# Minibinder mutations at the interface with an FeS cluster biogenesis protein

The target is an FeS cluster biogenesis domain-containing protein from the Parcubacteria group.

Target sequence: MTFFVADDAFDYIVEARNNAGKQHCDYMRVYIREDVKSCCGPAYGFEFAEYSEPQDYYLPFEKRGVGILRVLIDPKWKDILNNVEIVLVDMPMVPMGKGLKIKNPNVRSKCACGN

Starting binder: SLRERAERLLREIGLDRGTESLSEEQLDAVISLLGPYIDGTPANIAYFPAKDPGEQYVAFYAEVKLSPEERAERLAAAREFLREQGFPPVDDDQ

A model of the two together, with the target as the first chain:
């Protein structure tokens, strides 16, 4: 299983963990928000976590002088989250001015509900 | 309700036309985007739909003290972002 985090997106996520007071959370769980109806692909969710589960896919990221981030993925999301890429983008409409864009190559066609 | 709340926030920034067509995901995005600025709704993380299939925006929020000018700038950017996401523009007015 592969999962990509751009270098500047890594910095942003570590800062977000610090701003949330979650420095004790080594893990970031990436998942599908099942309670959200989305007609144009998955609704991704992000949660900082202190603990992993034995069956979790474990994807380590680290950057000297910045920190360590350990991405956890439940096996039930393996196929949908494989090869997902996270990049940093400017978002002047949000308080911090920046955010992430999640790109999923597994969702390439237009959604059925919109077209 | 979710729709009533989102529509109220949109009225505050003048994007109150064509809102009946918004999906639940879009309504959630409106509340997450505008709520902190307009009615003090707390948010730690916000999710926004993107135009391309399978893409999503995510913003992690932190406590930020904004001047009135900064707040106005954020709201103007939020209005522009919502228009870019496909909210119907007012075709016959300035």
């Amino acid at each position: 299983m592969t999962f990509f985090v751009a270098d500047d997106a890594f910095d942003y996520i570590v800062e977000a963990r610090n701003n949330a007071g979650k420095q004790h959370c080594d893990y970031m769980r990436v998942y599908i928000r099942e309670d959200v109806k989305s007609c144009c692909g998955p609704a991704y969710g992000f949660e900082f976590a202190e603990y992993s589960e034995p069956q979790d896919y474990y994807l380590p990221f680290e950057k000297r002088g910045v920190g360590i981030l350990r991405v956890l993925i439940d096996p039930k999301w393996k196929d949908i989250l494989n090869n997902v890429e996270i990049v940093l983008v400017d978002m002047p409409m949000v308080p911090m001015g920046k955010g992430l864009k999640i790109k999923n190559p597994n969702v390439r066609s237009k959604c059925a509900c919109g077209n | 309700s979710l729709r009533e709340r989102a529509e109220r926030l949109l009225r505050e920034i003048g994007l109150d036309r064509g809102t009946e067509s918004l999906s639940e995901e879009q309504l959630d995005a409106v509340i997450s985007l505008l709520g902190p600025y307009i009615d003090g709704t707390p948010a730690n993380i916000a999710y926004f739909p993107a135009k391309d299939p399978g893409e999503q925006y995510v913003a992690f929020y932190a406590e930020v003290k904004l001047s009135p000018e900064e707040r106005a700038e954020r709201l103007a950017a939020a209005r522009e972002f919502l228009r870019e996401q496909g909210f119907p523009p007012v075709d016959d007015d300035q």

All structures and binding outcomes here are predictions from modeled complexes, not measurements.

## The second strand and flanking helices

Were the binder to take on Tyr37Leu/Gly54Asp/Gln56Phe/Tyr61Trp, the predicted result would be improved binding. On the second strand, Phe56 trades a hydrogen bond to target Tyr44 for broader nonpolar contact with target Ala43, Tyr44 and Ile102. Loop residue Asp54 pairs its backbone with target Asn104, Trp61 still covers target Val94 and Pro95, and Leu37 loses a hydrogen bond to target Met93. No mutation can be credited alone; all four enter the baseline, the best design so far, from which each new candidate is made.

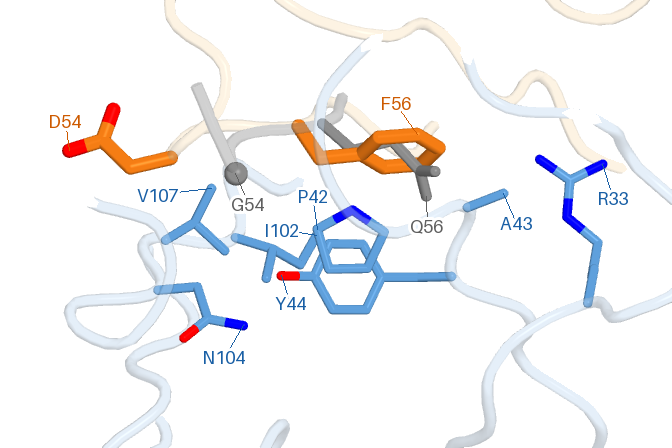
Gln56Phe/Gly54Asp near target Tyr44, Ile102 and Asn104, with old side chains gray, new ones orange and target residues blue. Here and below, any dashes link polar atoms that lie close in one sampled model; the text follows the consensus of the predictions, so the two can differ.

The Leu37Tyr/Asp54Trp/Phe56Lys/Arg74Trp candidate is compared with the baseline, and its predicted binding is far worse. No reliable complex emerges. Lysine plausibly suits the nonpolar site of binder Phe56 poorly, and tryptophan may forfeit the hydrogen bond from binder Arg74 to target Val94.

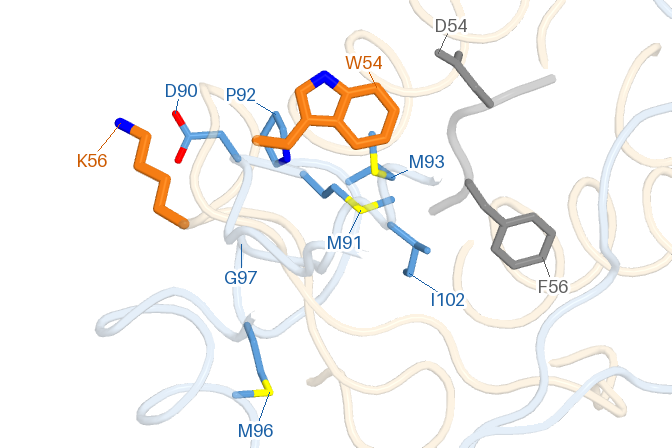
Phe56Lys/Asp54Trp superimposed on the earlier pose, with target Met91, Met93 and Ile102.

Leu33Val/Tyr47Val on the binder: predicted binding sharply down. Helical Val33 scarcely reaches target Met93. On the first strand, Val47 retains target Tyr44 but loses Arg33, Gly45 and the hydrogen bond to the Phe46 backbone. Valine appears too short at one or both sites.

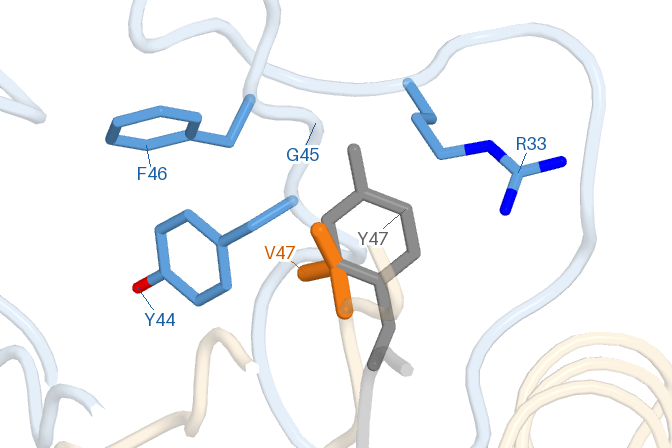
Tyr47Val beside target Arg33, Tyr44, Gly45 and Phe46.

With Glu25Asp/Glu55Leu, the expected result would be a loss of binding. Helical Asp25 keeps the hydrogen bond to target Ser38, whereas strand residue Leu55 touches target Lys101 without the former salt bridge. That missing charge pair is a likely cost.

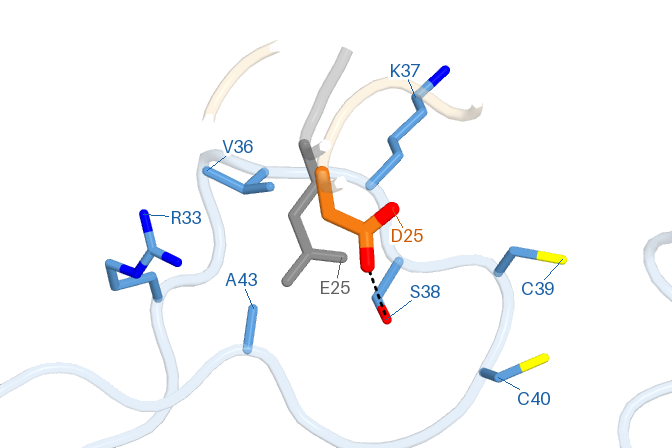
Glu25Asp beside target Val36, Lys37 and Ser38.

The Ile31Val/Asp54Gly/Phe56Gln/Ala78Gln candidate is judged far worse than the baseline in modeled binding. Gly54 releases target Val107, and Gln56 gives up side-chain contact with target Ala43 and Ile102. Gln78 hydrogen-bonds to the target Met93 backbone, but binder Leu33 and Arg74 lose that methionine. Binder position 31 has no lasting contact either way. New polar bonds apparently fail to repay lost packing.

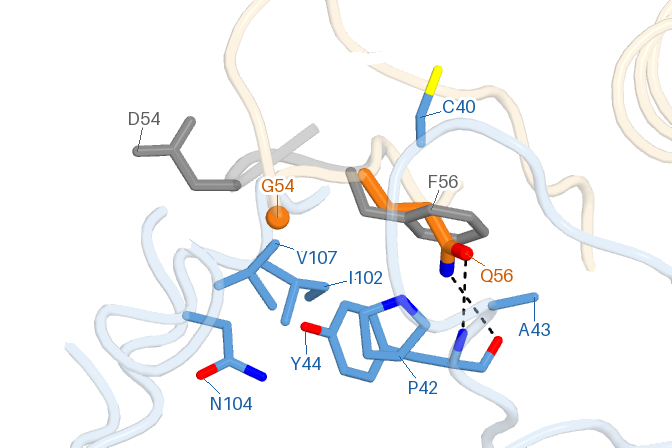
Phe56Gln/Asp54Gly near target Ala43, Tyr44, Ile102 and Val107.

## The loops at either end of the second strand

Ile45Thr/Phe60Arg/Ala62Asn/Ala77Leu on the binder: predicted binding down. Phe60 sits among target Tyr12, Ala16, Phe46 and Phe48. Arginine keeps the backbone hydrogen bond to Tyr12 but abandons the aromatic packing, probably because its charge suits that pocket poorly. Contacts at the other mutated positions change little.

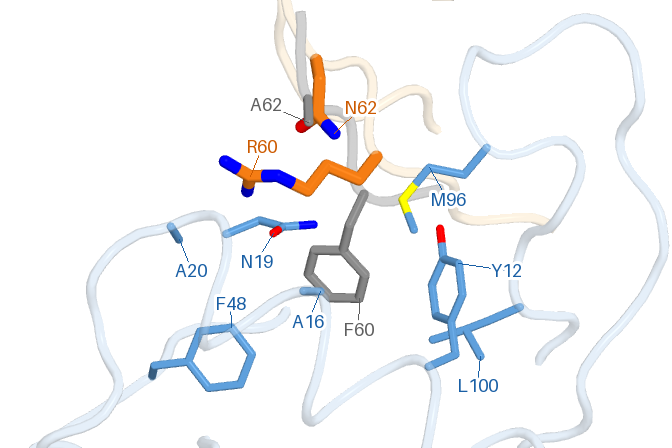
Phe60Arg/Ala62Asn near target Tyr12, Ala16, Asn19 and Phe48.

Were the binder to revert through Asp54Gly/Phe56Gln alone, predicted binding would weaken. Hydrogen bonds to target Cys40 and Tyr44 return, at the expense of the Asn104 bond and packing against Ala43, Ile102 and Val107. The Asp54/Phe56 pair thus contributes, and the steeper loss with Ile31Val/Ala78Gln added suggests that those mutations carry a further cost.

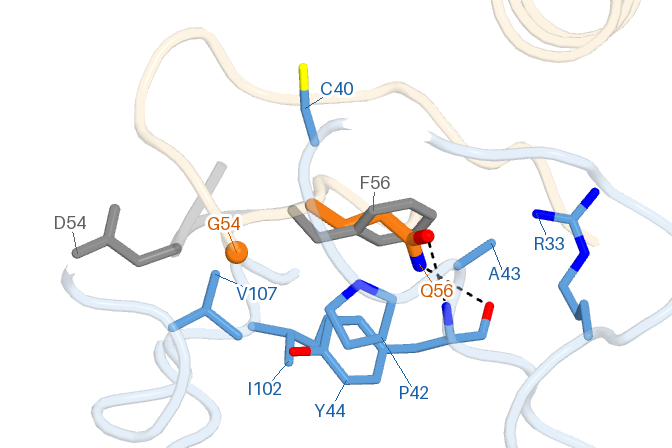
Phe56Gln/Asp54Gly near target Cys40, Tyr44 and Ile102.

The Glu25Ala/Asp54Trp/Ala62Pro/Glu63Pro candidate is judged better than the baseline in predicted binding. Trp54 keeps the backbone bond to target Asn104 and spreads over Val107 and Arg108. Pro62 settles against target Asn19, Pro95 and Met96, and with Pro63 may stiffen the loop. Ala25 exchanges a hydrogen bond to target Ser38 for a backbone bond to Lys37, while binder Asp28 gains a salt bridge to target Arg33. This becomes the baseline.

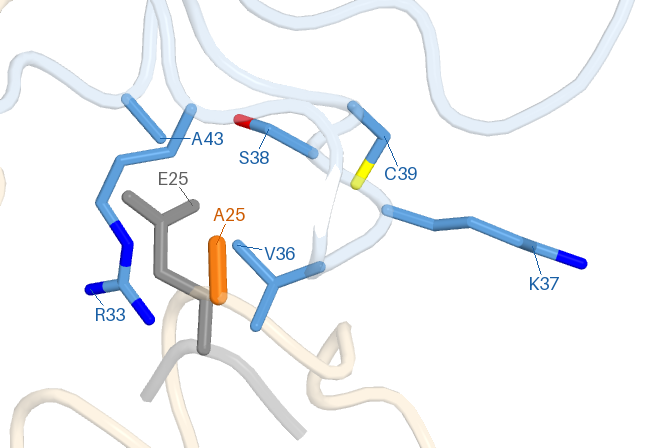
Glu25Ala beside target Val36, Lys37 and Ser38.

Leu33Met/Glu55Ile/Phe60Gln/Phe81Leu on the binder: computed binding far down. The binder cannot be placed with confidence, so causes are uncertain. The mutations remove the charge partner of target Lys101 and the ring in the aromatic pocket, and alter two side chains around target Met93.

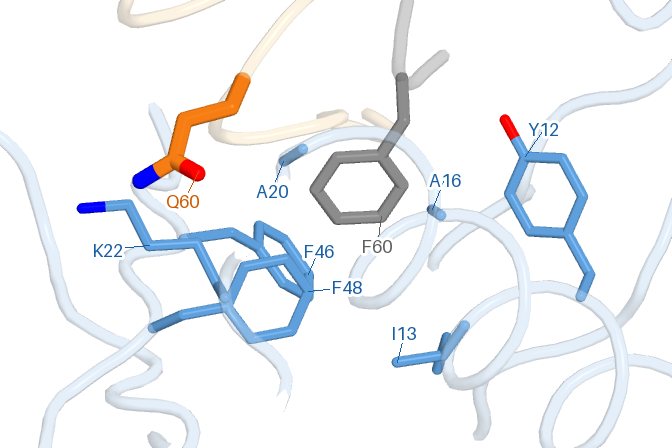
Phe60Gln overlaid on the earlier pose, near target Tyr12, Phe46 and Phe48.

Adopting Thr19Ala/Asp28Glu/Trp54Gly/Pro62Ala would lower predicted binding. Glu28 preserves the salt bridge, and binder position 19 remains outside the interface. Gly54 keeps its backbone bond but loses target Val107 and Arg108, while Ala62 loses target Pro95 and Met96. Reduced loop packing is the likely explanation.

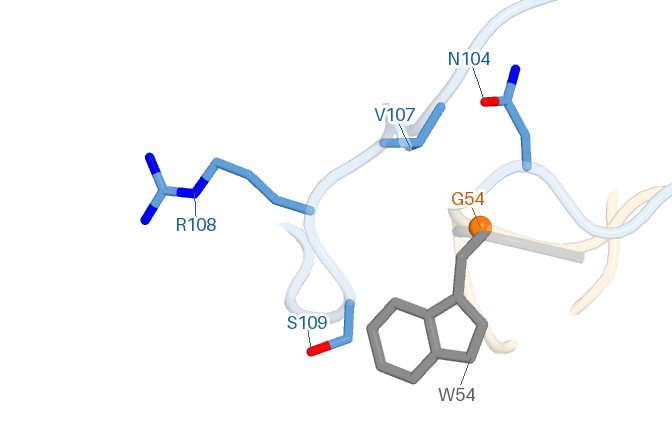
Trp54Gly beside target Asn104, Val107 and Arg108.

## The methionine-rich target loop and the binder's first strand

The Leu66Trp/Phe81Lys candidate is judged far worse in modeled binding. Loop residue Trp66 gains contact with target Val94 and Pro95, but helical Lys81 loses target Met91, and binder Leu33 parts from target Met93. A charge among these methionines probably outweighs the added surface.

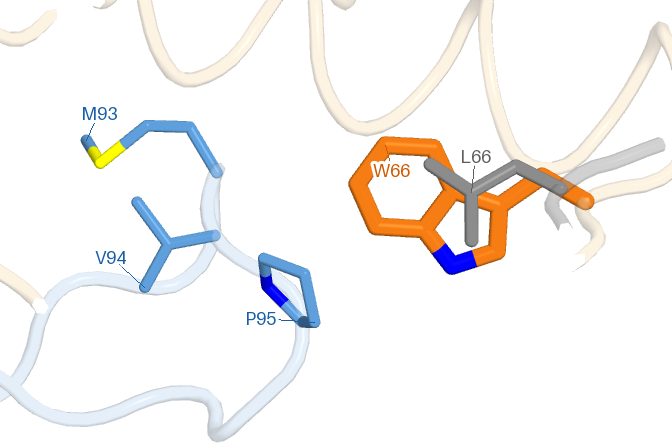
Leu66Trp beside target Met93, Val94 and Pro95.

Ala43Ser/Ala46Val on the binder: predicted binding up, and both mutations join the baseline. Neither position touches the target consistently, before or after, so direct contacts do not explain the gain. Valine favors strands and may steady neighboring binder Tyr47, which regains target Arg33.

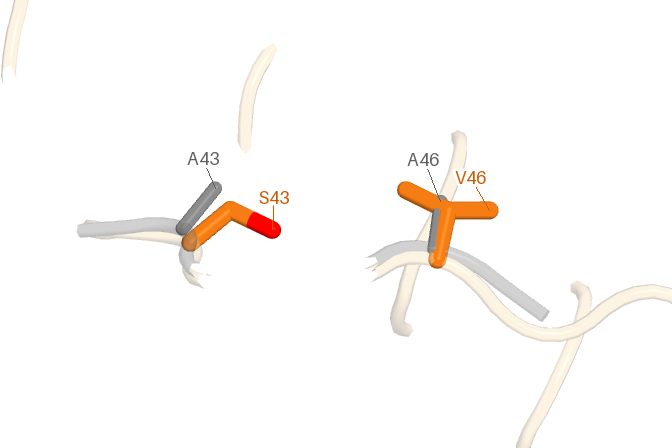
Ala43Ser/Ala46Val, with no target residue near enough to be drawn.

## The aromatic strand and its borders

Were the binder to acquire Leu37Asp/Phe56His/Phe60Arg/Ala78His, the result would be a large predicted loss of binding. Modeling yields no dependable arrangement. Both phenylalanines of the second strand and two residues near target Met93 become polar or charged, a plausible mismatch with these nonpolar surfaces.

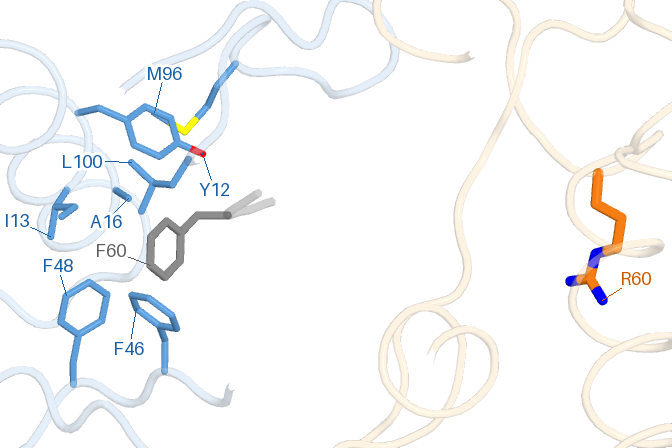
Phe60Arg superimposed on the earlier pose, near target Tyr12, Phe46 and Phe48.

The Glu24Met/Ala25Leu/Tyr57Gln/Ala59Ile candidate is judged far worse in predicted binding, and its placement is uncertain. Glutamine removes the ring lying across target Val89, Met91 and Lys101. Larger replacements for the alanines may also crowd target Ser38 and Val94.

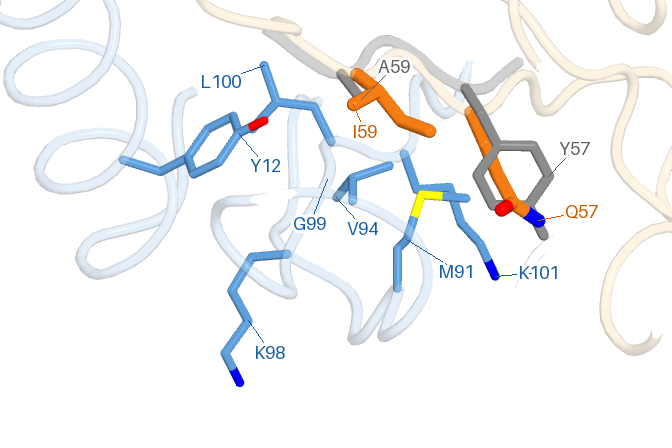
Ala59Ile/Tyr57Gln near target Met91, Val94 and Lys101.

Pro53Met/Tyr57Asn on the binder: expected binding steeply down. Met53 loses the proline's contacts with target Cys40, Val107 and Lys110, and Asn57 only grazes target Met91 and Lys101. The binder shifts and its Glu24 detaches, suggesting that the original pair helps position it.

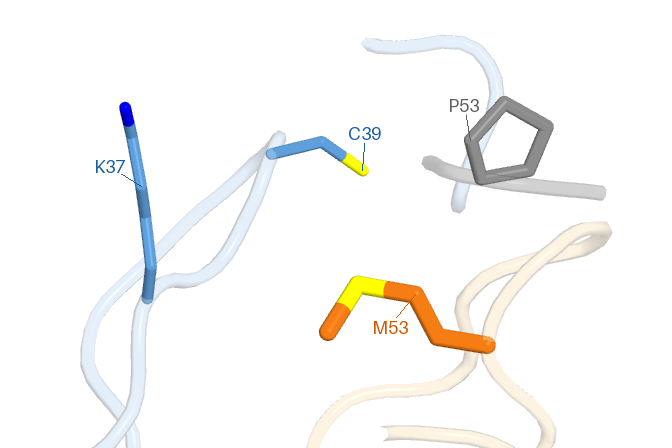
Pro53Met near target Lys37 and Cys39, with the old binder overlaid on the new pose.

Were the binder to carry Glu55Lys/Phe60Tyr/Trp61Tyr/Arg74Glu, predicted binding would fall greatly. With no trustworthy model of the complex, explanations are tentative. Lys55 would set a like charge against target Lys101, and Tyr60 would bring a hydroxyl into the largely nonpolar pocket. Tyr61 offers less surface to target Val94 and Pro95, and the shorter Glu74 may miss target Met93.

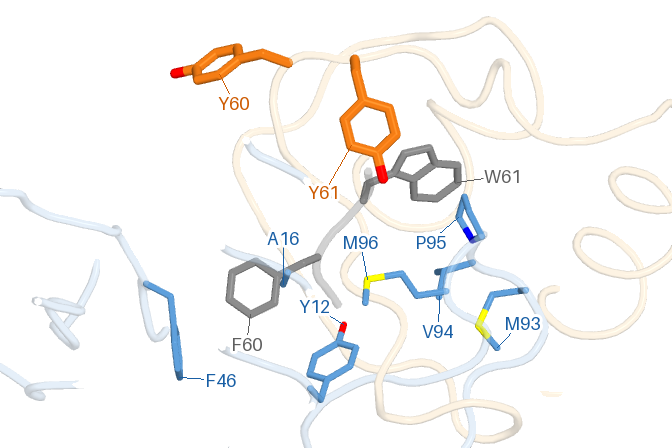
Phe60Tyr/Trp61Tyr superimposed on the earlier pose, near target Tyr12, Phe46, Val94 and Pro95.

The Ala25Glu/Phe56Gln/Trp61Ser/Pro62Ala candidate is judged far worse than the baseline in computed binding. Ser61 no longer covers target Val94 and Pro95, Ala62 merely brushes target Asn19, and Gln56 loses packing against target Ala43 and Ile102. Glu25 also forfeits the backbone bond to target Lys37. The interface appears to loosen at both ends of the strand.

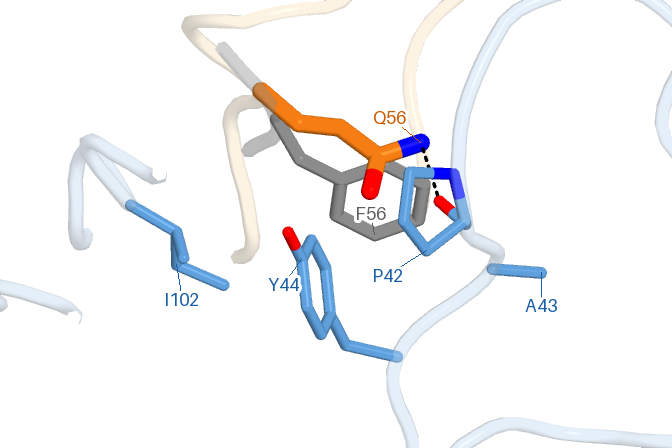
Phe56Gln beside target Ala43, Tyr44 and Ile102.

Ser23Pro/Pro53Ser/Val58Ala/Ala59Leu on the binder: predicted binding sharply down. The binder moves, and its second strand appears to slip by one residue. Ala58 leaves target Phe46 and Ile102 for Met91 and Val94, the former partners of binder Ala59, while Leu59 makes the backbone bond to target Tyr12 previously made by binder Phe60. In the loops, Ser53 only skims target Cys40, and Pro23 makes no lasting contact. The order of large and small side chains may help set the strand's register.

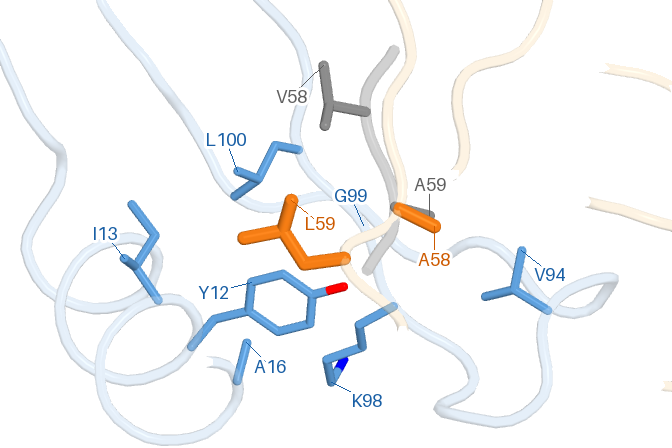
Ala59Leu/Val58Ala near target Tyr12, Ala16, Val94 and Leu100.

With Ser23Phe/Glu24Gln/Phe56Leu/Phe60Tyr, the expected result would be a large loss of binding. The modeled complex is too uncertain to reveal a cause. Leucine lacks the flat ring that lies against target Tyr44, and tyrosine again adds a hydroxyl to the aromatic pocket. Phe23 and Gln24 may also disturb the fit around target Lys37.

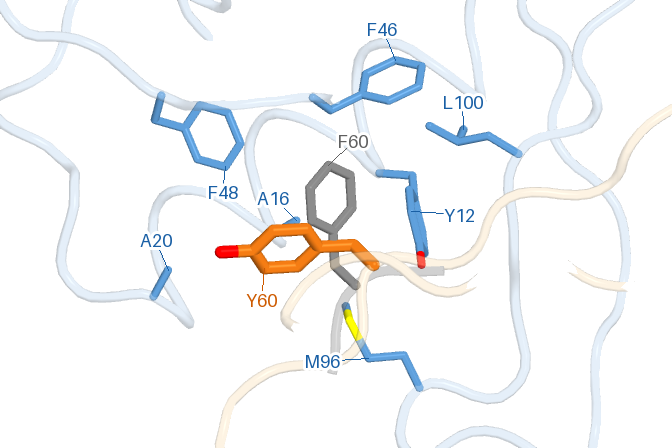
Phe60Tyr near target Tyr12, Ala16, Phe46 and Phe48.

## The interface as a whole

The best design carries Glu25Ala/Tyr37Leu/Ala43Ser/Ala46Val/Gly54Trp/Gln56Phe/Tyr61Trp/Ala62Pro/Glu63Pro. Its predicted binding is far better than that of the starting binder, and its interface is modeled with confidence.

Final binder: SLRERAERLLREIGLDRGTESLSEAQLDAVISLLGPLIDGTPSNIVYFPAKDPWEFYVAFWPPVKLSPEERAERLAAAREFLREQGFPPVDDDQ

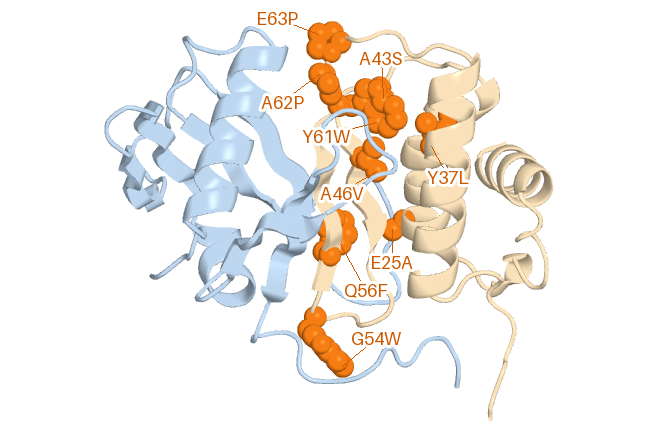
The whole final complex, with the target pale blue, the binder pale orange and side chains that differ from the start as orange spheres.

The predictions favor a binder strand that pairs its backbone with target Leu100 and Ile102 and presents mostly nonpolar side chains. Binder Phe56 lies on target Ala43, Tyr44 and Ile102, binder Tyr57 crosses target Val89 and Met91, and binder Phe60 fills the pocket of target Tyr12, Phe46 and Phe48. Between these rings, the models prefer valine at 58 and a small alanine at 59. Ring-bearing loop residues extend the contact at both ends, with Pro53 and Trp54 on target Val107, and Trp61 and Pro62 on target Pro95.

Around this core, the favored design keeps Tyr47 against target Arg33 and Gly45, and surrounds target Met93 with nonpolar helix residues, notably Leu33 and Phe81. Its acidic Asp28 and Glu55 meet target Arg33 and Lys101, respectively.

Because mutations come in groups, preferences at single positions remain inferences. Overall, the predictions disfavor polar or charged replacements at binder positions 56, 57, 60 and 81, trimming the side chains at 47, 54 and 61, and removing the acid at 55.